Scientist: The target is a DUF488 domain-containing protein from Deltaproteobacteria bacterium ADurb.BinA179: MPSVTATQSPIITAPLSASRHVRCDQKWLITRQGIESKELIWVPALAPSERLFKRYLGEWKGRDVEKYWPIYVEFFEEELKTKEKLDALRELWHLSSSGISVGLFCYCSSPLHCHRSLIGNFLKNHGATITEYRNLSMMMRHFQ

The starting nanobody, numbered sequentially rather than by an antibody scheme, is: EVQLVESGGGLVQAGGSLRLSCVASGIDIEVHLLAWYRQPPGNERDWVATIVGTNPEYADSVKGRFTVSRDNAKNTLYLQMNSLEPEDTATYYCWDYQEDIWGQGTLVTVSS

A model of the two together, with the target as the first chain:
């Protein structure tokens, strides 16, 4: 059964700041605000909705993340059930199943409280191989 | 290195005006989502204003009194604060969404 590498290429999640270090076939920017880039494909379908993003900015950013994060997760996971997001997730799955590796990038430096990780968990629960990019030397420097 | 540096805070009497500046280095602010937050003494940071491109948004408590803007040539974000009230007393921070970084803050004290 030689098929595991032929049937599901990895999906990598990472902060945008690491995008030039991530080796993959396609690089998807999954943010509410896009940028002009020849390398990045802007996919706002996988970003929080405008409504959820405005609520994050106005009610939660700068405050106790442990209180608001479960609420954010509940809203974003409900958004994952929309046609727009499911269509984008199916395309991502088809690419991965066709041997195309895809990086998912957002602006947050840490994956701990970021929608890229919620998307990653959703796909992992459906059998995808998901890896958060780690720059170990930079991580070690910041924590010492 | 990406840095945001606020300035322009100080002591002002109620009804007065002040303009805060946030000078950015290491990024081009023209294409960034930028925001002002404030932290009253002993409280959490509260959102004040956001600007994306030329589209500002404001917290209800400052709407009509505060104006956010930017000068792309100087790579600087501004907050013009008019009709200041004692409850506007806070440390004001600028924040860049794309880098998820804060400045060090500038203190505004509004006396009655």

Colleague: Every structure and change in binding here comes from prediction, not measurement.

Scientist: Does the Y97R/Q98N candidate retain, exceed or fall short of the starting design's binding?

Colleague: It is predicted to exceed it, and becomes the template we build on. In the binder's CDR3, Y97 lies against target F53 and Y107, whereas R97 hydrogen-bonds to target Y56. N98 keeps glutamine's contact with target Y107 and adds hydrogen bonds from its backbone to target S109. Binder V31 also gains contact with target L16 and I35, while some packing elsewhere is lost. Neither replacement can take sole credit.

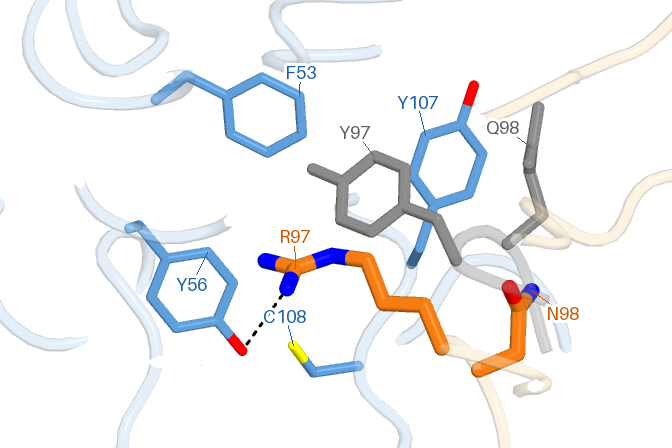
Y97R/Q98N beside target F53, Y56, Y107 and C108, with old side chains gray, new ones orange and target residues blue. These views use one predicted model apiece and draw its polar contacts as dashes; the text goes by what most predictions agree on, which may be fewer bonds.

Scientist: Assuming T50R were built, would it beat the template at binding?

Colleague: Probably not; it is predicted to fall far short. In CDR2, T50 hydrogen-bonds to target Q33 and touches target L57. The arginine candidate has no reliable bound structure, but a long, charged side chain may not fit there.

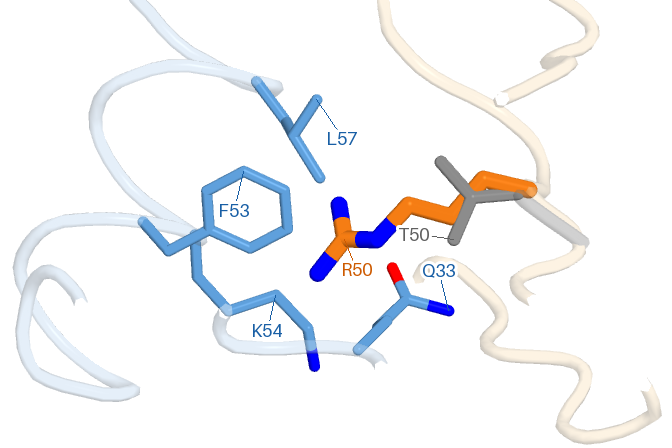
T50R laid onto the template's pose, with target Q33, F53, K54 and L57.

Scientist: Does L33T damage binding?

Colleague: It does; predicted binding suffers badly. L33, in CDR1, rests against target Q33 and Y107. The candidate cannot be placed with confidence, and threonine may be too short and polar to cover that surface.

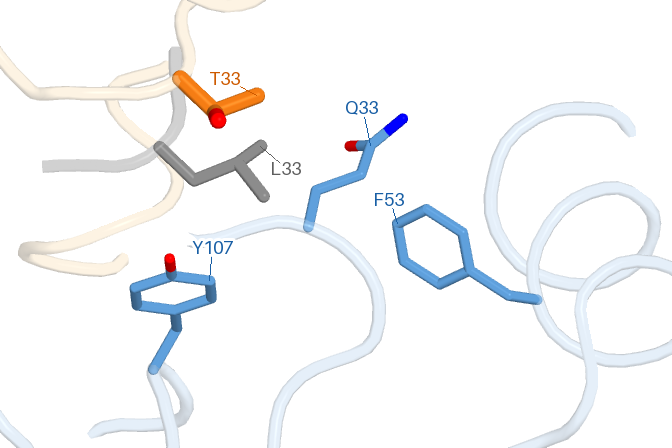
L33T with target Q33, F53 and Y107.

Scientist: Relative to the template, would V31D/N98D be expected to raise or lower binding?

Colleague: Lower it sharply, most likely. V31 in CDR1 touches target L16 and I35, while N98 in CDR3 engages target Y107 and S109. Both become negatively charged, and no dependable pose emerges, so this pair alone cannot show which is responsible.

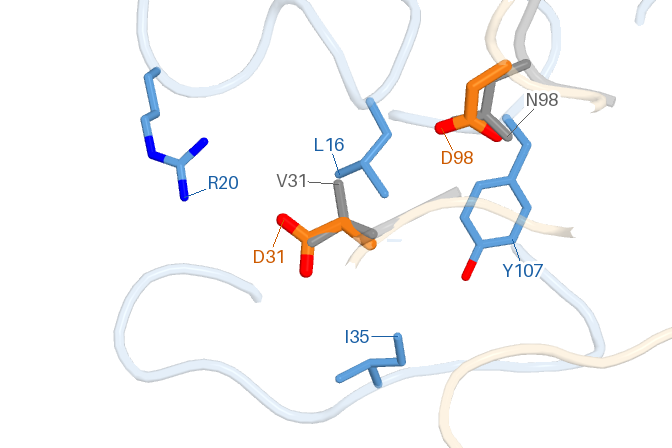
V31D/N98D with target L16, R20, I35 and Y107.

Scientist: Does T50S match, exceed or fall short of the template's binding?

Colleague: It falls far short in the prediction. Serine keeps the hydrogen bond to target Q33 but loses contact with target L57. Threonine's extra methyl group therefore seems to supply important nonpolar packing.

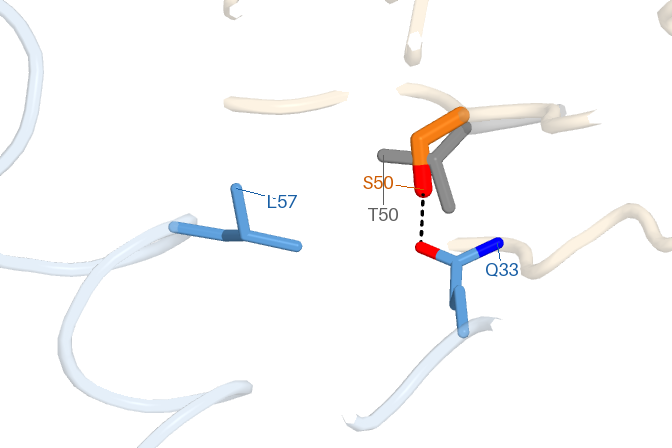
T50S with target Q33 and L57.

Scientist: If Y58M/R97W were built, would it bind better than the template?

Colleague: Probably not; its computed binding is much weaker. Y58 in CDR2 has no lasting target contact, while binder R97 hydrogen-bonds to target Y56. Tryptophan's bulk is a plausible culprit, but with paired replacements and no trustworthy pose, that remains a guess.

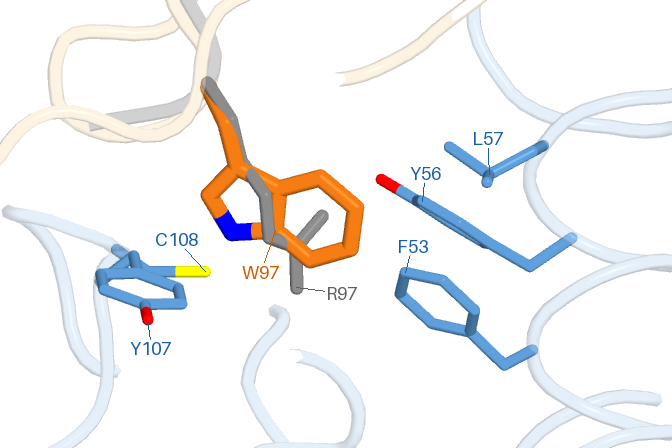
R97W with target F53, Y56, L57, Y107 and C108.

Scientist: Assess whether N98L damages binding.

Colleague: It does, severely, in the prediction. Binder N98 touches target Y107 and bonds through its backbone to target S109. Leucine has the same backbone groups, yet gives no convincing complex. Perhaps asparagine helps CDR3 adopt the shape those bonds require.

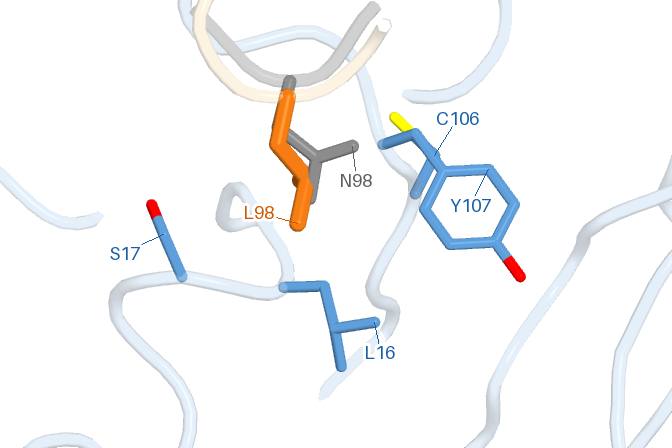
N98L with target L16, S17, C106 and Y107.

Scientist: Would R97V be expected to raise or lower binding?

Colleague: Lower it greatly, most likely. Valine cannot make arginine's hydrogen bond to target Y56 and only grazes target Y107, suggesting that reach matters. The salt bridge between binder E57 and target K54 also disappears, and new CDR2 contacts with target G34 apparently fail to compensate.

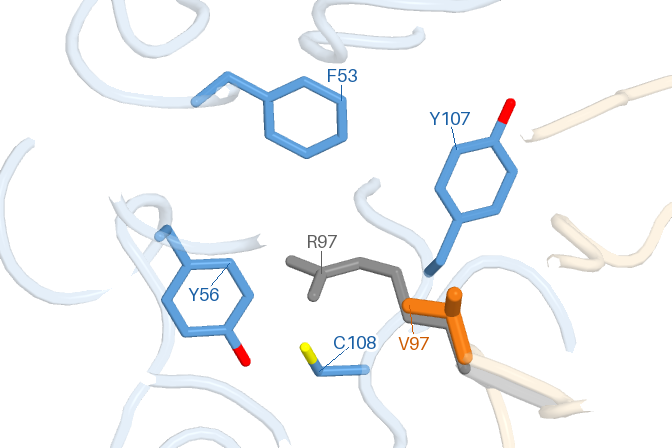
R97V with target F53, Y56, Y107 and C108.

Scientist: Does Y58F retain, exceed or fall short of the template's binding?

Colleague: It is predicted to roughly retain it. Neither ring makes steady contact with the target from this CDR2 position, so the hydroxyl seems dispensable. The template keeps Y58.

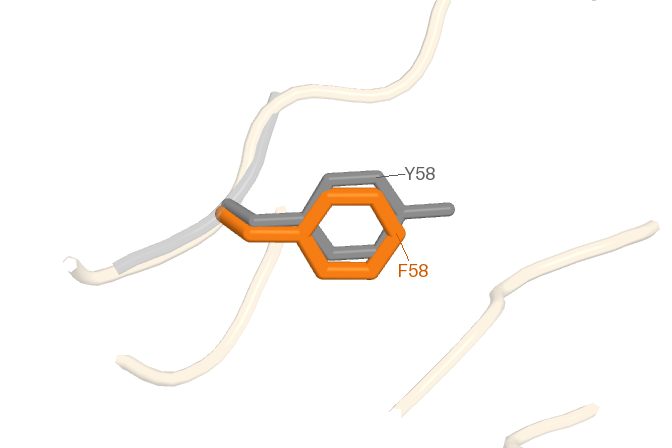
Y58F, with no target residue close enough to draw.

Scientist: Assuming E57R were made, would it beat the template?

Colleague: Probably not; predicted binding falls steeply. E57 in CDR2 touches target Q33 and forms a salt bridge with target K54, although it also lies near the target's negative E50. Arginine yields no reliable pose. Repulsion from K54 may outweigh any attraction to E50.

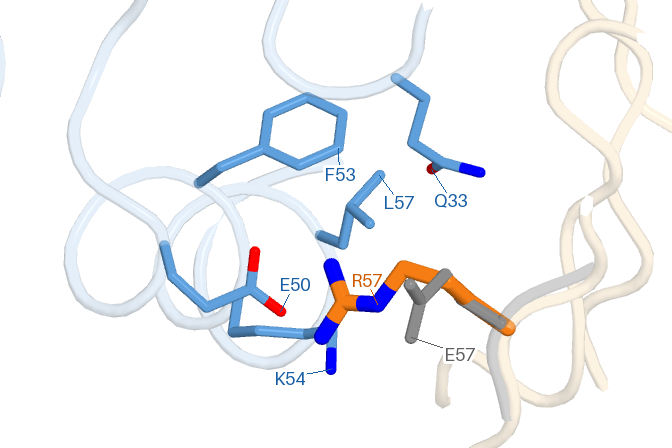
E57R laid onto the template's pose, with target Q33, E50, F53, K54 and L57.

Scientist: Does E57S damage binding?

Colleague: It does; predicted binding suffers, though less than with arginine. Serine gives up the salt bridge to target K54 and scarcely reaches target Q33. Binder T50 also loses its contacts with target Q33 and L57, so glutamate may help seat this whole patch.

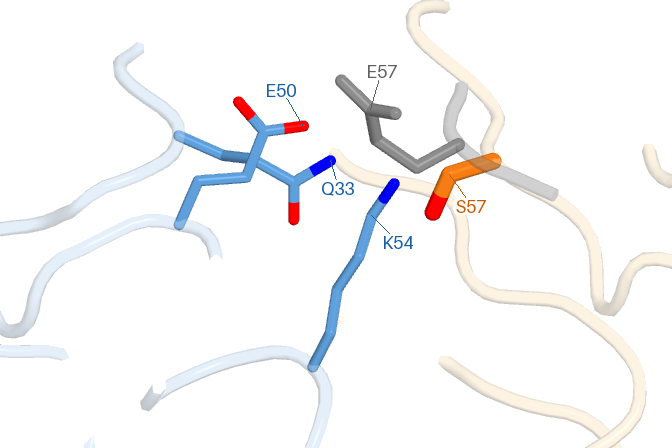
E57S with target Q33, E50 and K54.

Scientist: Relative to the template, should we expect L33F to raise or lower binding?

Colleague: Raise it, most likely, and this candidate becomes the template. Leucine touches target Q33 and Y107, whereas phenylalanine meets target F53 and Y107. Binder R97 now reaches F53 too. An aromatic ring in CDR1 plausibly suits these two aromatic neighbors better.

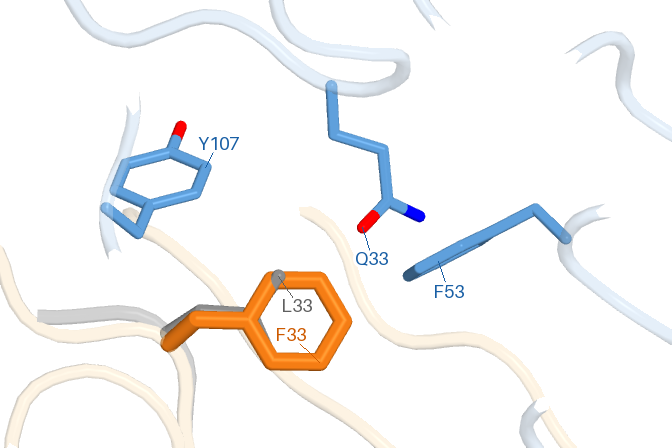
L33F with target Q33, F53 and Y107.

Scientist: Does N55S/W95Y retain, exceed or fall short of that template's binding?

Colleague: It is predicted to fall far short. In CDR2, N55 only brushes target Q33, while S55 forms a backbone hydrogen bond to it. In CDR3, W95 lies against target Y56 and K61; tyrosine keeps K61 and hydrogen-bonds to it, but loses Y56. Binder R97 and W102 also lose packing. The new bonds may not repay the lost surface, though the replacements cannot be judged separately.

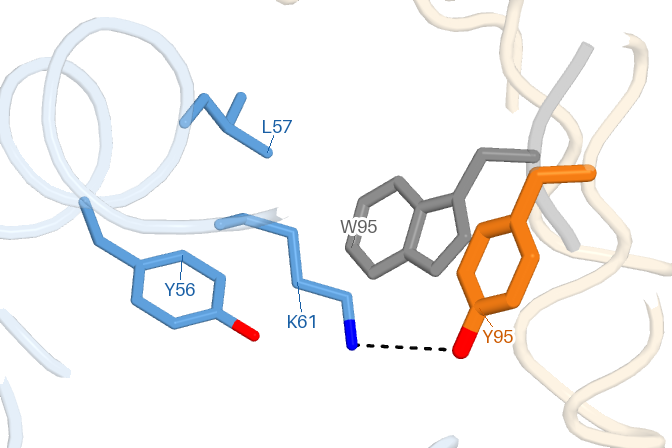
W95Y with target Y56, L57 and K61.

Scientist: If V31W/F33W were built, would it outdo the template?

Colleague: Probably not; modelled binding is far weaker. Binder V31 touches target I35, and binder F33 meets target F53 and Y107. Two tryptophans might crowd CDR1, but there is no credible pose to confirm that.

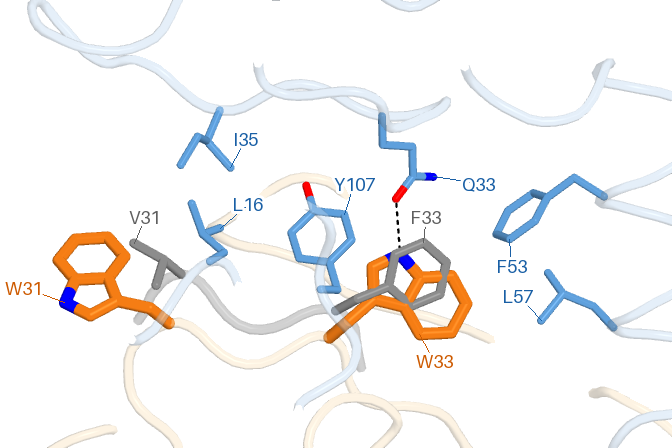
V31W/F33W with target L16, Q33, I35, F53, L57 and Y107.

Scientist: Does F33W alone damage binding?

Colleague: It does; predicted binding suffers heavily. Tryptophan keeps target F53 and Y107 and adds target L57. However, binder T50 loses L57, and binder W95 loses target Y56. The larger ring seems to gain contact at its neighbors' expense.

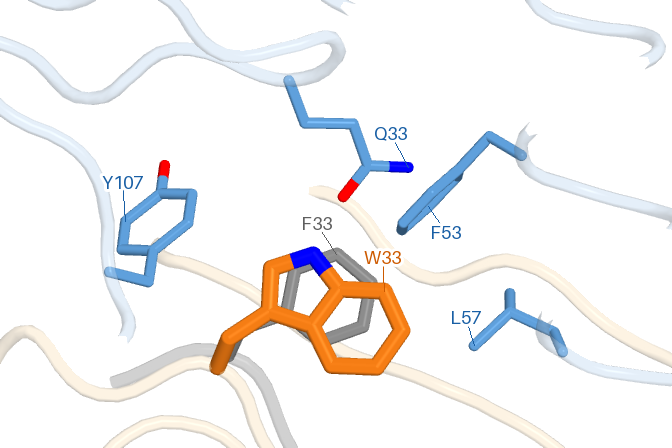
F33W with target Q33, F53, L57 and Y107.

Scientist: Would T54R be expected to raise or lower binding?

Colleague: Neither; it would likely leave binding about unchanged. Neither threonine nor arginine consistently touches the target from this CDR2 position, which may explain why the added charge is tolerated. The template keeps T54.

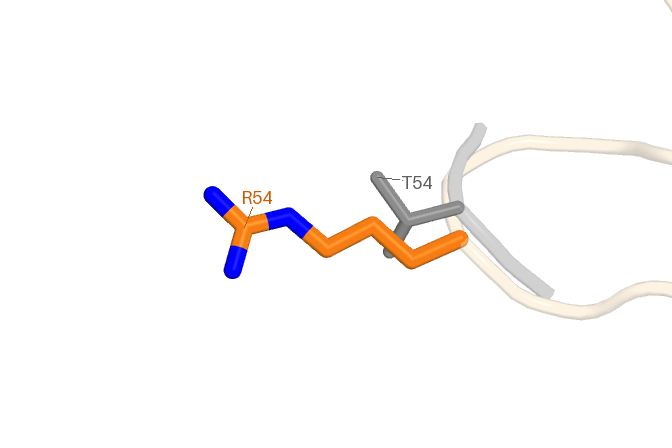
T54R, with no target residue near enough to draw.

Scientist: Does R97E match, exceed or fall short of the template's binding?

Colleague: It falls short in the prediction. In this template, R97 rests against target F53, while glutamate touches target C108 instead. Arginine's long chain and flat, positive tip probably suit an aromatic surface better than a carboxylate does.

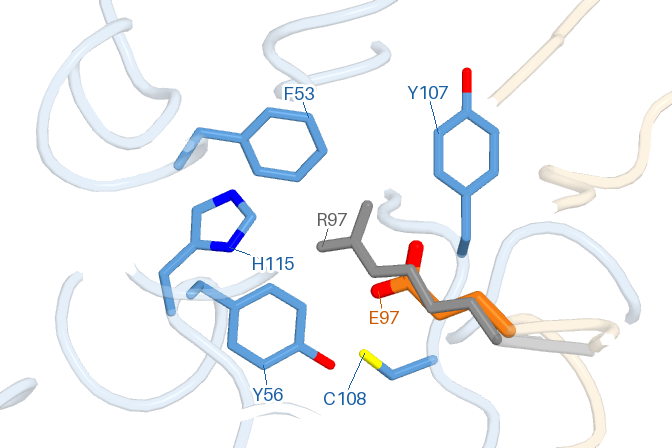
R97E with target F53, Y56, Y107, C108 and H115.

Scientist: Assuming V31D were built on its own, would it beat the template?

Colleague: Most likely, yes; predicted binding improves, and it becomes the template. Both valine and aspartate touch target I35, so the contacts don't explain the gain. The result casts suspicion on N98D in the earlier V31D/N98D pair, although that candidate also lacks F33.

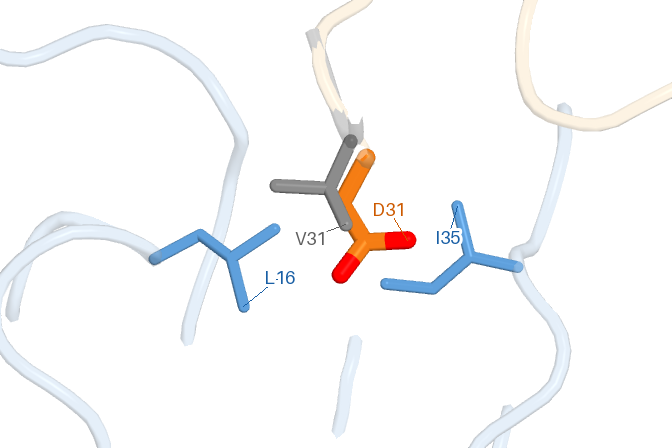
V31D with target L16 and I35.

Scientist: Which design is best overall?

Colleague: The one carrying V31D/L33F/Y97R/Q98N, predicted to bind far better than the start: EVQLVESGGGLVQAGGSLRLSCVASGIDIEDHFLAWYRQPPGNERDWVATIVGTNPEYADSVKGRFTVSRDNAKNTLYLQMNSLEPEDTATYYCWDRNEDIWGQGTLVTVSS

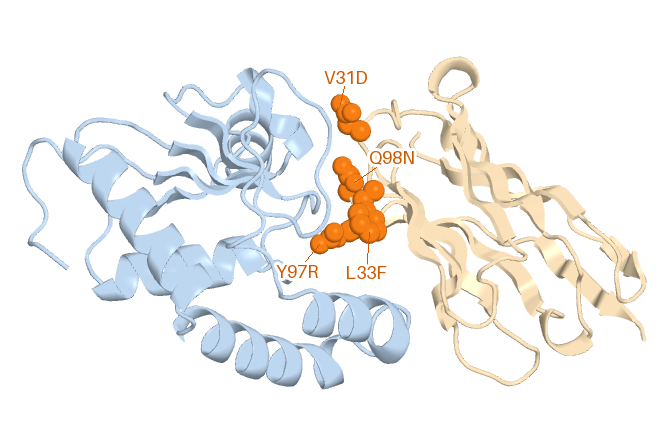
The final complex, with the target pale blue, the binder pale orange and side chains that differ from the start as orange spheres.

Scientist: What does this target want from a binder?

Colleague: The predictions favor covering target F53 and Y107 with phenylalanine at binder position 33 and arginine at 97, with asparagine at 98, whose backbone pairs with target S109. In CDR2, they favor threonine at 50 against target L57 and glutamate at 57 opposite target K54. Aspartate is preferred to valine at binder position 31, for unclear reasons.

Binder Y37, W95 and W102 supply aromatic packing around target K61, and binder D100 pairs with its charge, while binder E44 and D46 form salt bridges with target R63. None of these is varied alone, so their importance is inferred from the modelled structure. Binder positions 54 and 58 tolerate arginine and phenylalanine respectively, without benefit.

On the binder, the predictions argue against threonine or tryptophan at 33, serine or arginine at 50, removing or reversing the charge at 57, valine or glutamate at 97, and leucine or possibly aspartate at 98. They favor side chains that fit their own patch while leaving their neighbors' key contacts intact.